Binder design against a Sulfuricurvum thioredoxin family protein

The target is a thioredoxin family protein from Sulfuricurvum sp., possibly a single domain of it. Its site combines strands, loops and short stretches of helix, with both nonpolar and polar side chains.

Target sequence: MHLLLFGTGCDSCRELAATIEEAIRRCEYTVTFEKTSDLHRMLSYGIQSTPSVVLEGKLLSVGKKLTLEEVMAAFDTANAMKTNHPVLQL

Starting binder, 80 residues: QEFPFDPADFAEIFQSLLRKNRGKIPRSLLRRARRAIEALMEQGPITSEDDETNRERQAQLFESALSALARIERIIKENR

Co-folded model of the target and the binder:
């Protein structure tokens, strides 16, 4: 699965990047983690602030930090959609 | 390298949005976008080795420009 973090070099963006790295270490999924400040891509998702997260092409958050638990739950949801049936919890 | 960007991309997108403007965008929003983009261009490229103060200032200017451009694009989209 592919996770995209839109951000800058600011403290909140770096902190969220660290949280995402920890979530990837804890999960059993293969996650490609991309970090970018690309303006064209941000605007294509309707993003107006950073940090923002896109997972498997779906916008998860805009302008706020996700907790470790939220990131790991999002991984589980995305994996369930890829395999057999969607996970109904959010 | 971690979060690379080119301030010229802001200017290019702003000019593209101006060409699509049908007069619905508030002038104050246009001035905000222009000022933020000009400040980004004046500051120059991001380096990971810059002083922490410079990184935070650049991040603030990025946020201002992004917020303004996103609002402009939304107005254009809603008036199509």
């Amino acid at each position: 699965m592919h996770l995209l973090l839109f951000g800058t070099g600011c403290d909140s963006c770096r902190e969220l990047a660290a949280t995402i790295e920890e979530a990837i270490r804890r999960c059993e999924y293969t996650v490609t983690f991309e970090k970018t400040s690309d303006l064209h891509r941000m605007l294509s998702y309707g993003i107006q602030s950073t940090p923002s997260v896109v997972l498997e092409g779906k916008l998860l958050s805009v302008g706020k930090k996700l907790t470790l638990e939220e990131v790991m739950a999002a991984f589980d949801t995305a994996n369930a959609m890829k395999t057999n049936h969607p996970v109904l919890q959010l | 390298q971690e979060f690379p960007f080119d301030p010229a991309d802001f200017a290019e997108i702003f000019q593209s949005l101006l060409r699509k403007n049908r007069g619905k965008i508030p002038r104050s929003l246009l001035r905000r976008a222009r000022r933020a983009i000009e400040a980004l261009m004046e500051q120059g490229p991001i380096t990971s080795e810059d002083d922490e103060t410079n990184r935070e200032r650049q991040a603030q200017l990025f946020e201002s420009a992004l917020s303004a451009l996103a609002r402009i694009e939304r107005i254009i989209k809603e008036n199509r």

The binder meets the site with its N-terminal loop and its first and third helices. All structures and binding effects here, however plausible, are computed rather than measured. Each design is compared with the parent, the best design so far. Edited residues belong to the binder, and the residues they contact belong to the target.

The first design has tyrosine in place of Pro4, asparagine in place of Glu63 and alanine in place of Ser67. Glu63 lies against Ser49 and hydrogen-bonds to Thr50, while Pro4 grazes Ser37 and Ser67 grazes Gln48. Taken together, the edits appear to favor predicted binding, and this becomes the parent. Asn63 keeps the Thr50 bonds with a shorter, neutral side chain, and binder Arg55 gains a salt bridge to target Asp11. Either could contribute.

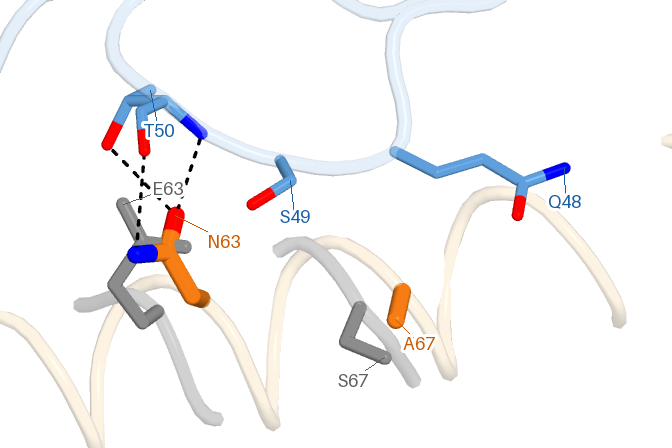
Asparagine in place of Glu63 and alanine in place of Ser67 near target Gln48, Ser49 and Thr50, with old side chains gray, new ones orange and target residues blue. The close-ups each come from a single predicted structure, whose polar contacts are dashed; some don't hold up in repeat predictions, and the text doesn't count them.

Next come methionine in place of Leu66, leucine in place of Ala70 and histidine in place of Arg74. Leu66 nestles among Met42, Leu43 and Ile47 to Ser49, Ala70 rests on Gln48, and Arg74 brushes it. The predicted affinity is badly compromised. Met66 trades Ile47 and Ser49 for Leu39, Leu70 adds Leu43 and Gly46, and His74 loses contact. The longer side chains may crowd this patch.

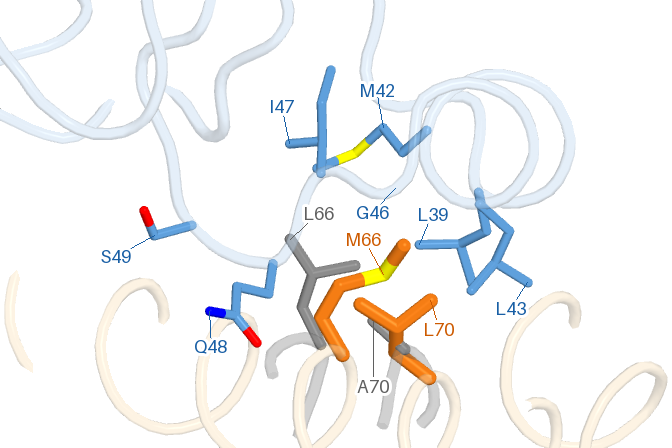
Methionine in place of Leu66 and leucine in place of Ala70, with target Met42, Leu43 and Gln48.

Another design puts phenylalanine in place of Tyr4, aspartate in place of Glu52 and serine in place of Phe62. Tyr4 grazes Ser37, Glu52 sits against the like-charged Asp11, and Phe62 covers Thr8, Met42 and Thr50. This binder is expected to bind far less avidly than the parent. No reliable pose emerges, plausibly because serine cannot fill the ring's space.

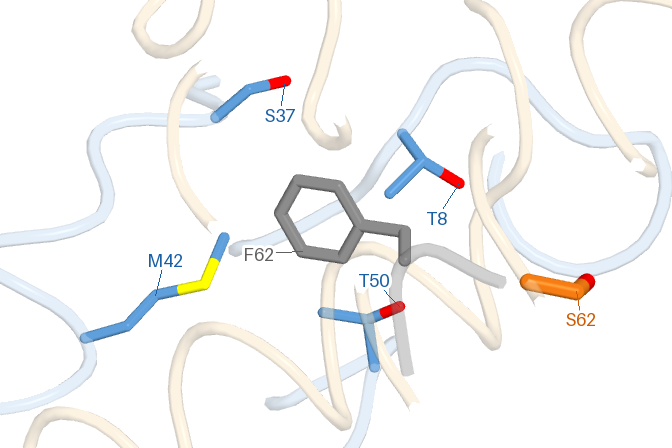
Serine in place of Phe62, laid onto the parent's pose, with target Thr8, Met42 and Thr50.

Tyrosine in place of both Asn63 and Ala67 comes with alanine in place of Glu73. Asn63 bonds to Thr50, and the others lightly touch Gln48 and Leu43, respectively. Predicted binding is sharply reduced. Tyr63 lies on Ser49 without the Thr50 bonds, and the salt bridge from binder Arg55 disappears. A ring seems too bulky for this polar contact.

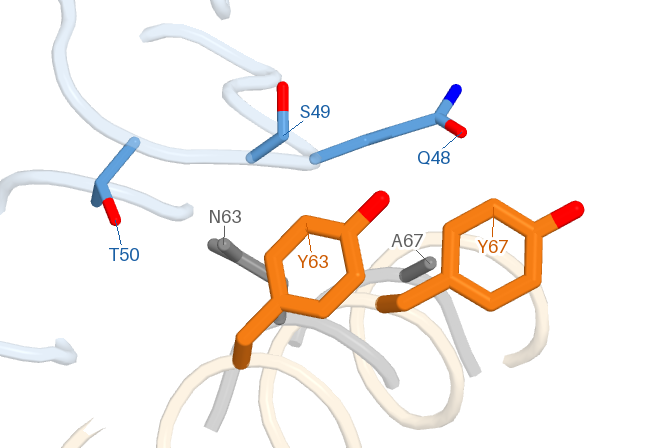
Tyrosine in place of Asn63 and Ala67, with target Gln48, Ser49 and Thr50.

The following design has methionine in place of Gln1 and Glu73, and glutamine in place of Arg55. Gln1 contacts Lys35 and the Phe33 backbone, Glu73 skims Leu43, and Arg55 pairs with Asp11 near Arg14. Under these edits, modelled binding is worse. Met73 settles on Leu43 and Gln55 hydrogen-bonds to Arg14, but this apparently cannot offset losing the salt bridge and the contacts at position 1.

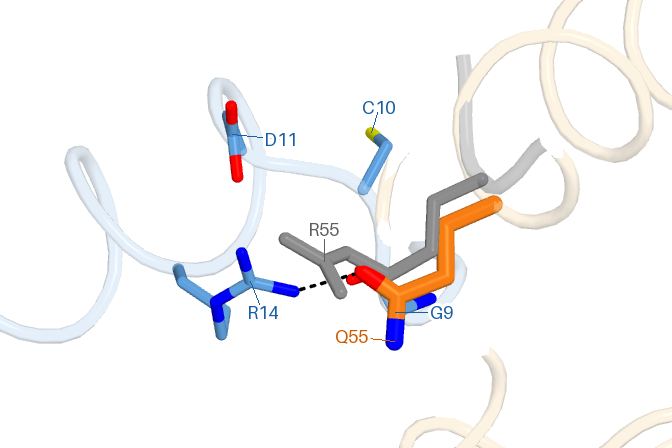
Glutamine in place of Arg55, with target Asp11 and Arg14.

Tryptophan in place of Phe3 is combined with valine in place of Ile13 and tyrosine in place of Ile46. Phe3 spans Leu5, Gly7 to Gly9, Lys35 and Thr36. Ile13 meets Leu39, His40 and Leu43, and Ile46 has no lasting contact. Predicted binding stays about level, and the parent is kept. Trp3 covers the same surface, Val13 gives up Leu43, and Tyr46 bonds to the Thr8 backbone. Small gains and losses may cancel.

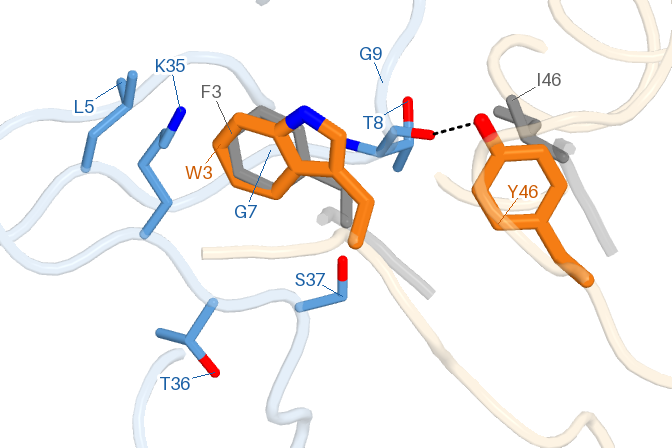
Tryptophan in place of Phe3 and tyrosine in place of Ile46, with target Leu5, Thr8 and Lys35.

Then come histidine in place of Phe62, glutamine in place of Leu66 and threonine in place of Ala67. The first two old residues share Met42, and Ala67 skims Gln48. Together, the edits appear to strongly disfavor binding in the model. The binder finds no dependable pose, probably because polar groups suit the nonpolar Met42 surface poorly.

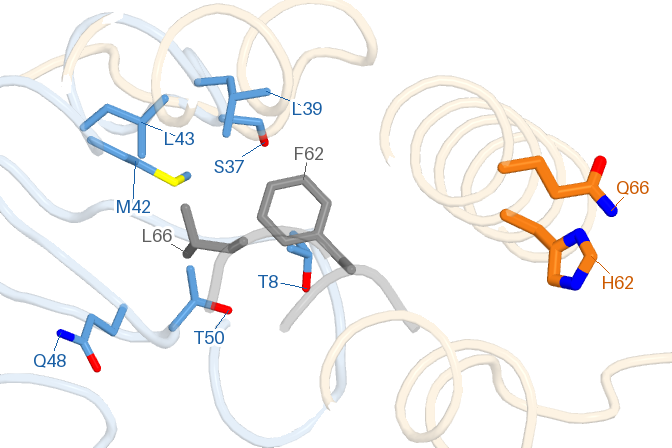
Histidine in place of Phe62 and glutamine in place of Leu66, laid onto the parent's pose, with target Met42, Leu43 and Thr50.

The next edits are leucine in place of Tyr4, glutamine in place of Ile46 and phenylalanine in place of Glu56. Tyr4 grazes Ser37, Ile46 stays clear of the target, and Glu56 brushes Cys10. The computed affinity is roughly conserved, and the parent stays. Leu4 and Gln46 make only glancing contacts and Phe56 no steady one, which may explain the lack of effect.

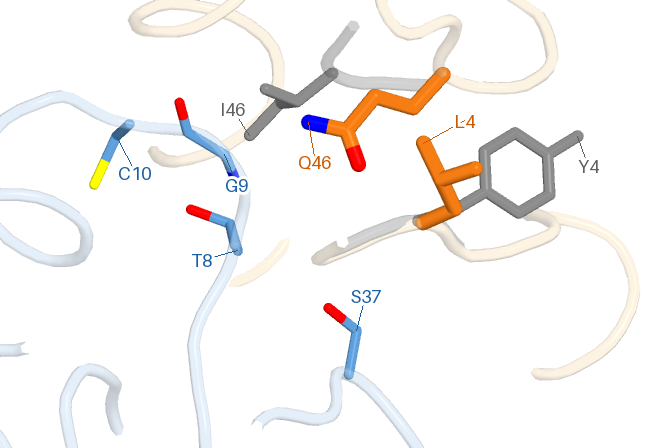
Glutamine in place of Ile46 and leucine in place of Tyr4, with target Thr8, Gly9 and Ser37.

Leucine in place of Arg55 accompanies serine in place of Asn63 and Leu66. The old residues hold Asp11, Thr50 and the Met42 patch, respectively. This binder is predicted to bind much less avidly than the parent. Its pose is uncertain, likely because charge pairing, hydrogen bonding and nonpolar packing are disturbed at once.

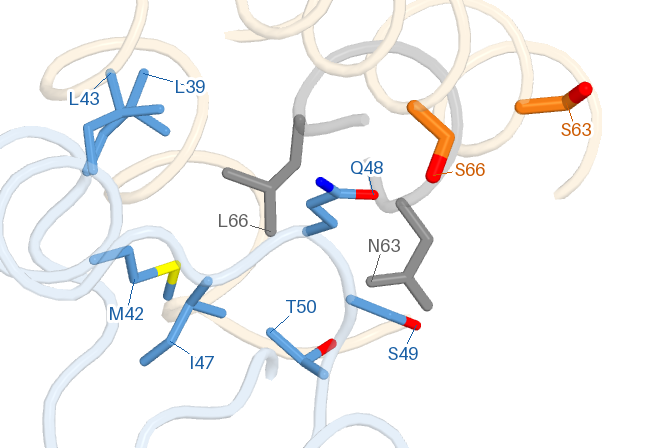
Serine in place of Leu66 and Asn63, laid onto the parent's pose, with target Met42, Gln48 and Thr50.

A further design has isoleucine in place of Ala59, asparagine in place of Phe62 and glutamate in place of Arg74. Ala59 rests on Cys10, Phe62 covers Thr8, Met42 and Thr50, and Arg74 brushes Gln48. Modelled binding is greatly reduced. Again a polar residue at 62 coincides with an unresolved pose, though Ile59 might also crowd Cys10.

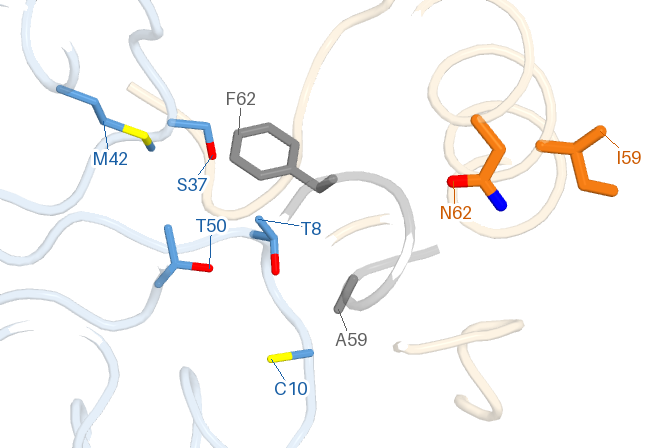
Asparagine in place of Phe62 and isoleucine in place of Ala59, laid onto the parent's pose, with target Thr8, Cys10 and Met42.

Arginine in place of Tyr4 joins tyrosine in place of Phe10 and glutamine in place of Glu73. Phe10 leans on Leu39, while the others skim Ser37 and Leu43. With these edits, predicted binding is worse. Tyr10 keeps Leu39 and bonds to the Ser37 backbone, and the other two remain peripheral. The contacts do not explain the decline.

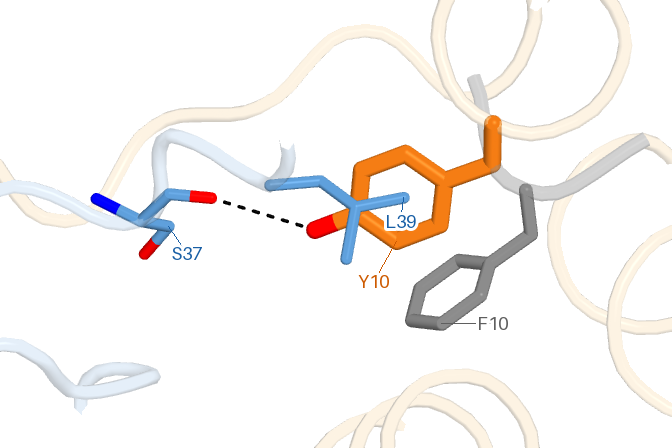
Tyrosine in place of Phe10, with target Ser37 and Leu39.

Next are lysine in place of Phe5, glycine in place of Arg55 and isoleucine in place of Phe62. Phe5 grazes Ser37, Arg55 pairs with Asp11, and Phe62 spans Thr8, Met42 and Thr50. Predicted binding drops steeply. Lys5 and Gly55 lose contact, and Ile62 reaches only Thr8, suggesting that position 62 needs size as well as nonpolar character.

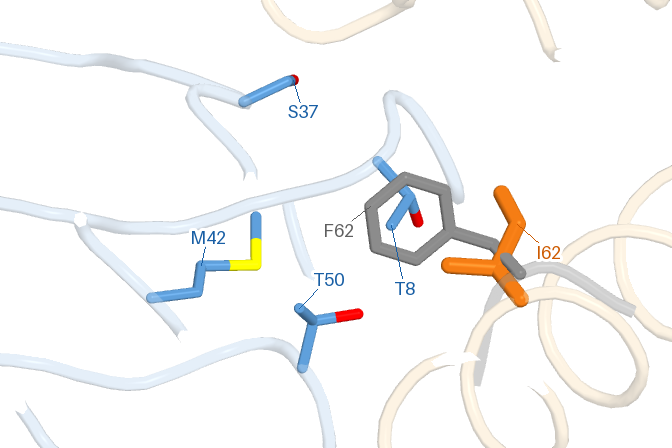
Isoleucine in place of Phe62, with target Thr8, Met42 and Thr50.

Another design has glycine in place of Glu2, valine in place of Ile13 and glutamate in place of Met41. Only Ile13 has steady contacts, with Leu39, His40 and Leu43. As a set, the edits appear to favor computed binding, and all pass into the new parent. Gly2 edges up to Lys35 through Ser37, Val13 keeps only Leu39, and Glu41 stays off the target. Binder Phe3 regains a backbone bond to Ser37, so a flexible glycine may help the loop settle.

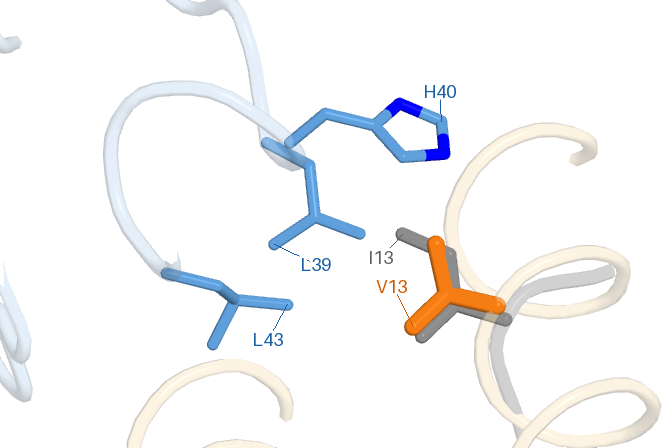
Valine in place of Ile13, with target Leu39, His40 and Leu43.

Tryptophan in place of Phe3 returns, with arginine in place of Glu52 and proline in place of Ala70. Phe3 lies across Leu5, Thr8 and their surroundings, Glu52 abuts Asp11, and Ala70 rests on Gln48. The expected affinity is severely compromised. Yet Trp3 extends to Arg14 and Ala17, though without the Ser37 bond, and Arg52 forms a salt bridge with Asp11. Since tryptophan was tolerated earlier, the likelier cause is Pro70, which adds Leu43 but may distort the third helix.

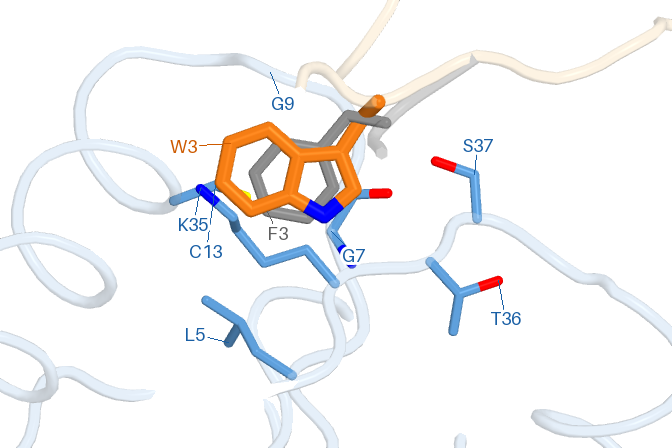
Tryptophan in place of Phe3, with target Leu5, Cys13 and Lys35.

Asparagine in place of Gln1 and Glu56 comes with glycine in place of Ala59. Gln1 grazes Lys35, Glu56 brushes Cys10, and Ala59 rests on Cys10. This binder is predicted to bind more avidly than the parent and replaces it. Asn1 remains peripheral, but Asn56 lies against Cys10 and hydrogen-bonds to the side chain and backbone of Asp11. A neutral amide probably suits that acid better than glutamate, and Gly59 may allow a closer approach.

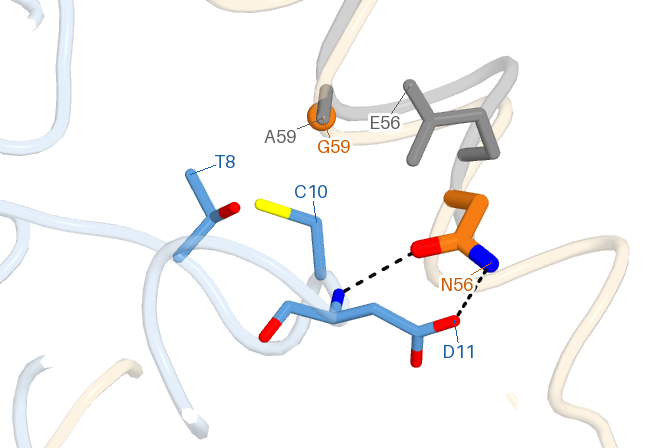
Asparagine in place of Glu56 and glycine in place of Ala59, with target Thr8, Cys10 and Asp11.

Tyrosine in place of Phe3 and Phe10 is paired with glutamate in place of Asn56. The rings contact the Leu5 surface and Leu39, respectively, and Asn56 bonds to Asp11. Predicted binding is heavily reduced. Tyr3 trades Thr36 for Gly9 and Tyr10 keeps Leu39, but Glu56 loses contact, and binder Arg55 lets go of Gly9. Repulsion from Asp11 is a plausible cause, though the hydroxyls may contribute.

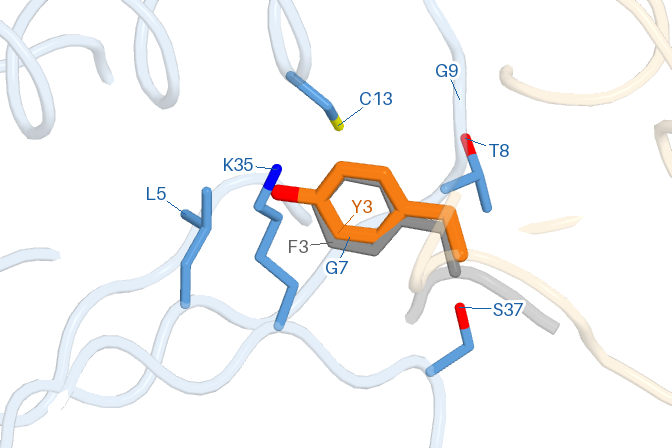
Tyrosine in place of Phe3, with target Leu5, Gly9 and Lys35.

The best design overall is predicted to bind far better than the start. It carries Asn1, Gly2, Tyr4, Val13, Glu41, Asn56, Gly59, Asn63 and Ala67.

Final sequence: NGFYFDPADFAEVFQSLLRKNRGKIPRSLLRRARRAIEALEEQGPITSEDDETNRNRQGQLFNSALAALARIERIIKENR

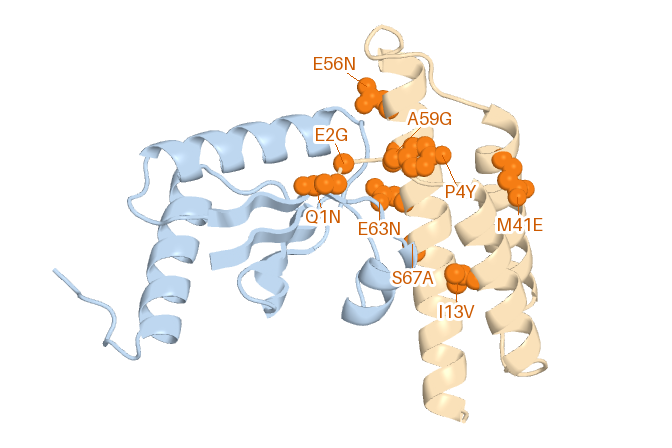
The final complex, with the target pale blue, the binder pale orange and side chains that differ from the start as orange spheres.

The predictions favor a nonpolar center, with binder Phe62 and Leu66 over target Met42, an aromatic ring at binder position 3 over target Leu5 and Thr8, and binder Phe10 and Val13 on target Leu39. Around it they favor compact amides, with binder Asn56 on target Asp11 and binder Asn63 on target Thr50. They also favor keeping Arg55 beside the target's Gly9 and small residues at binder positions 59 and 70.

Although no edit is tested alone, the predictions argue against smaller or polar residues at binder position 62, polar ones at 66, a bulky ring at 63, an acid at 56, tyrosine at 10 and proline within the third helix. Additional contacts do not by themselves bring better predicted binding.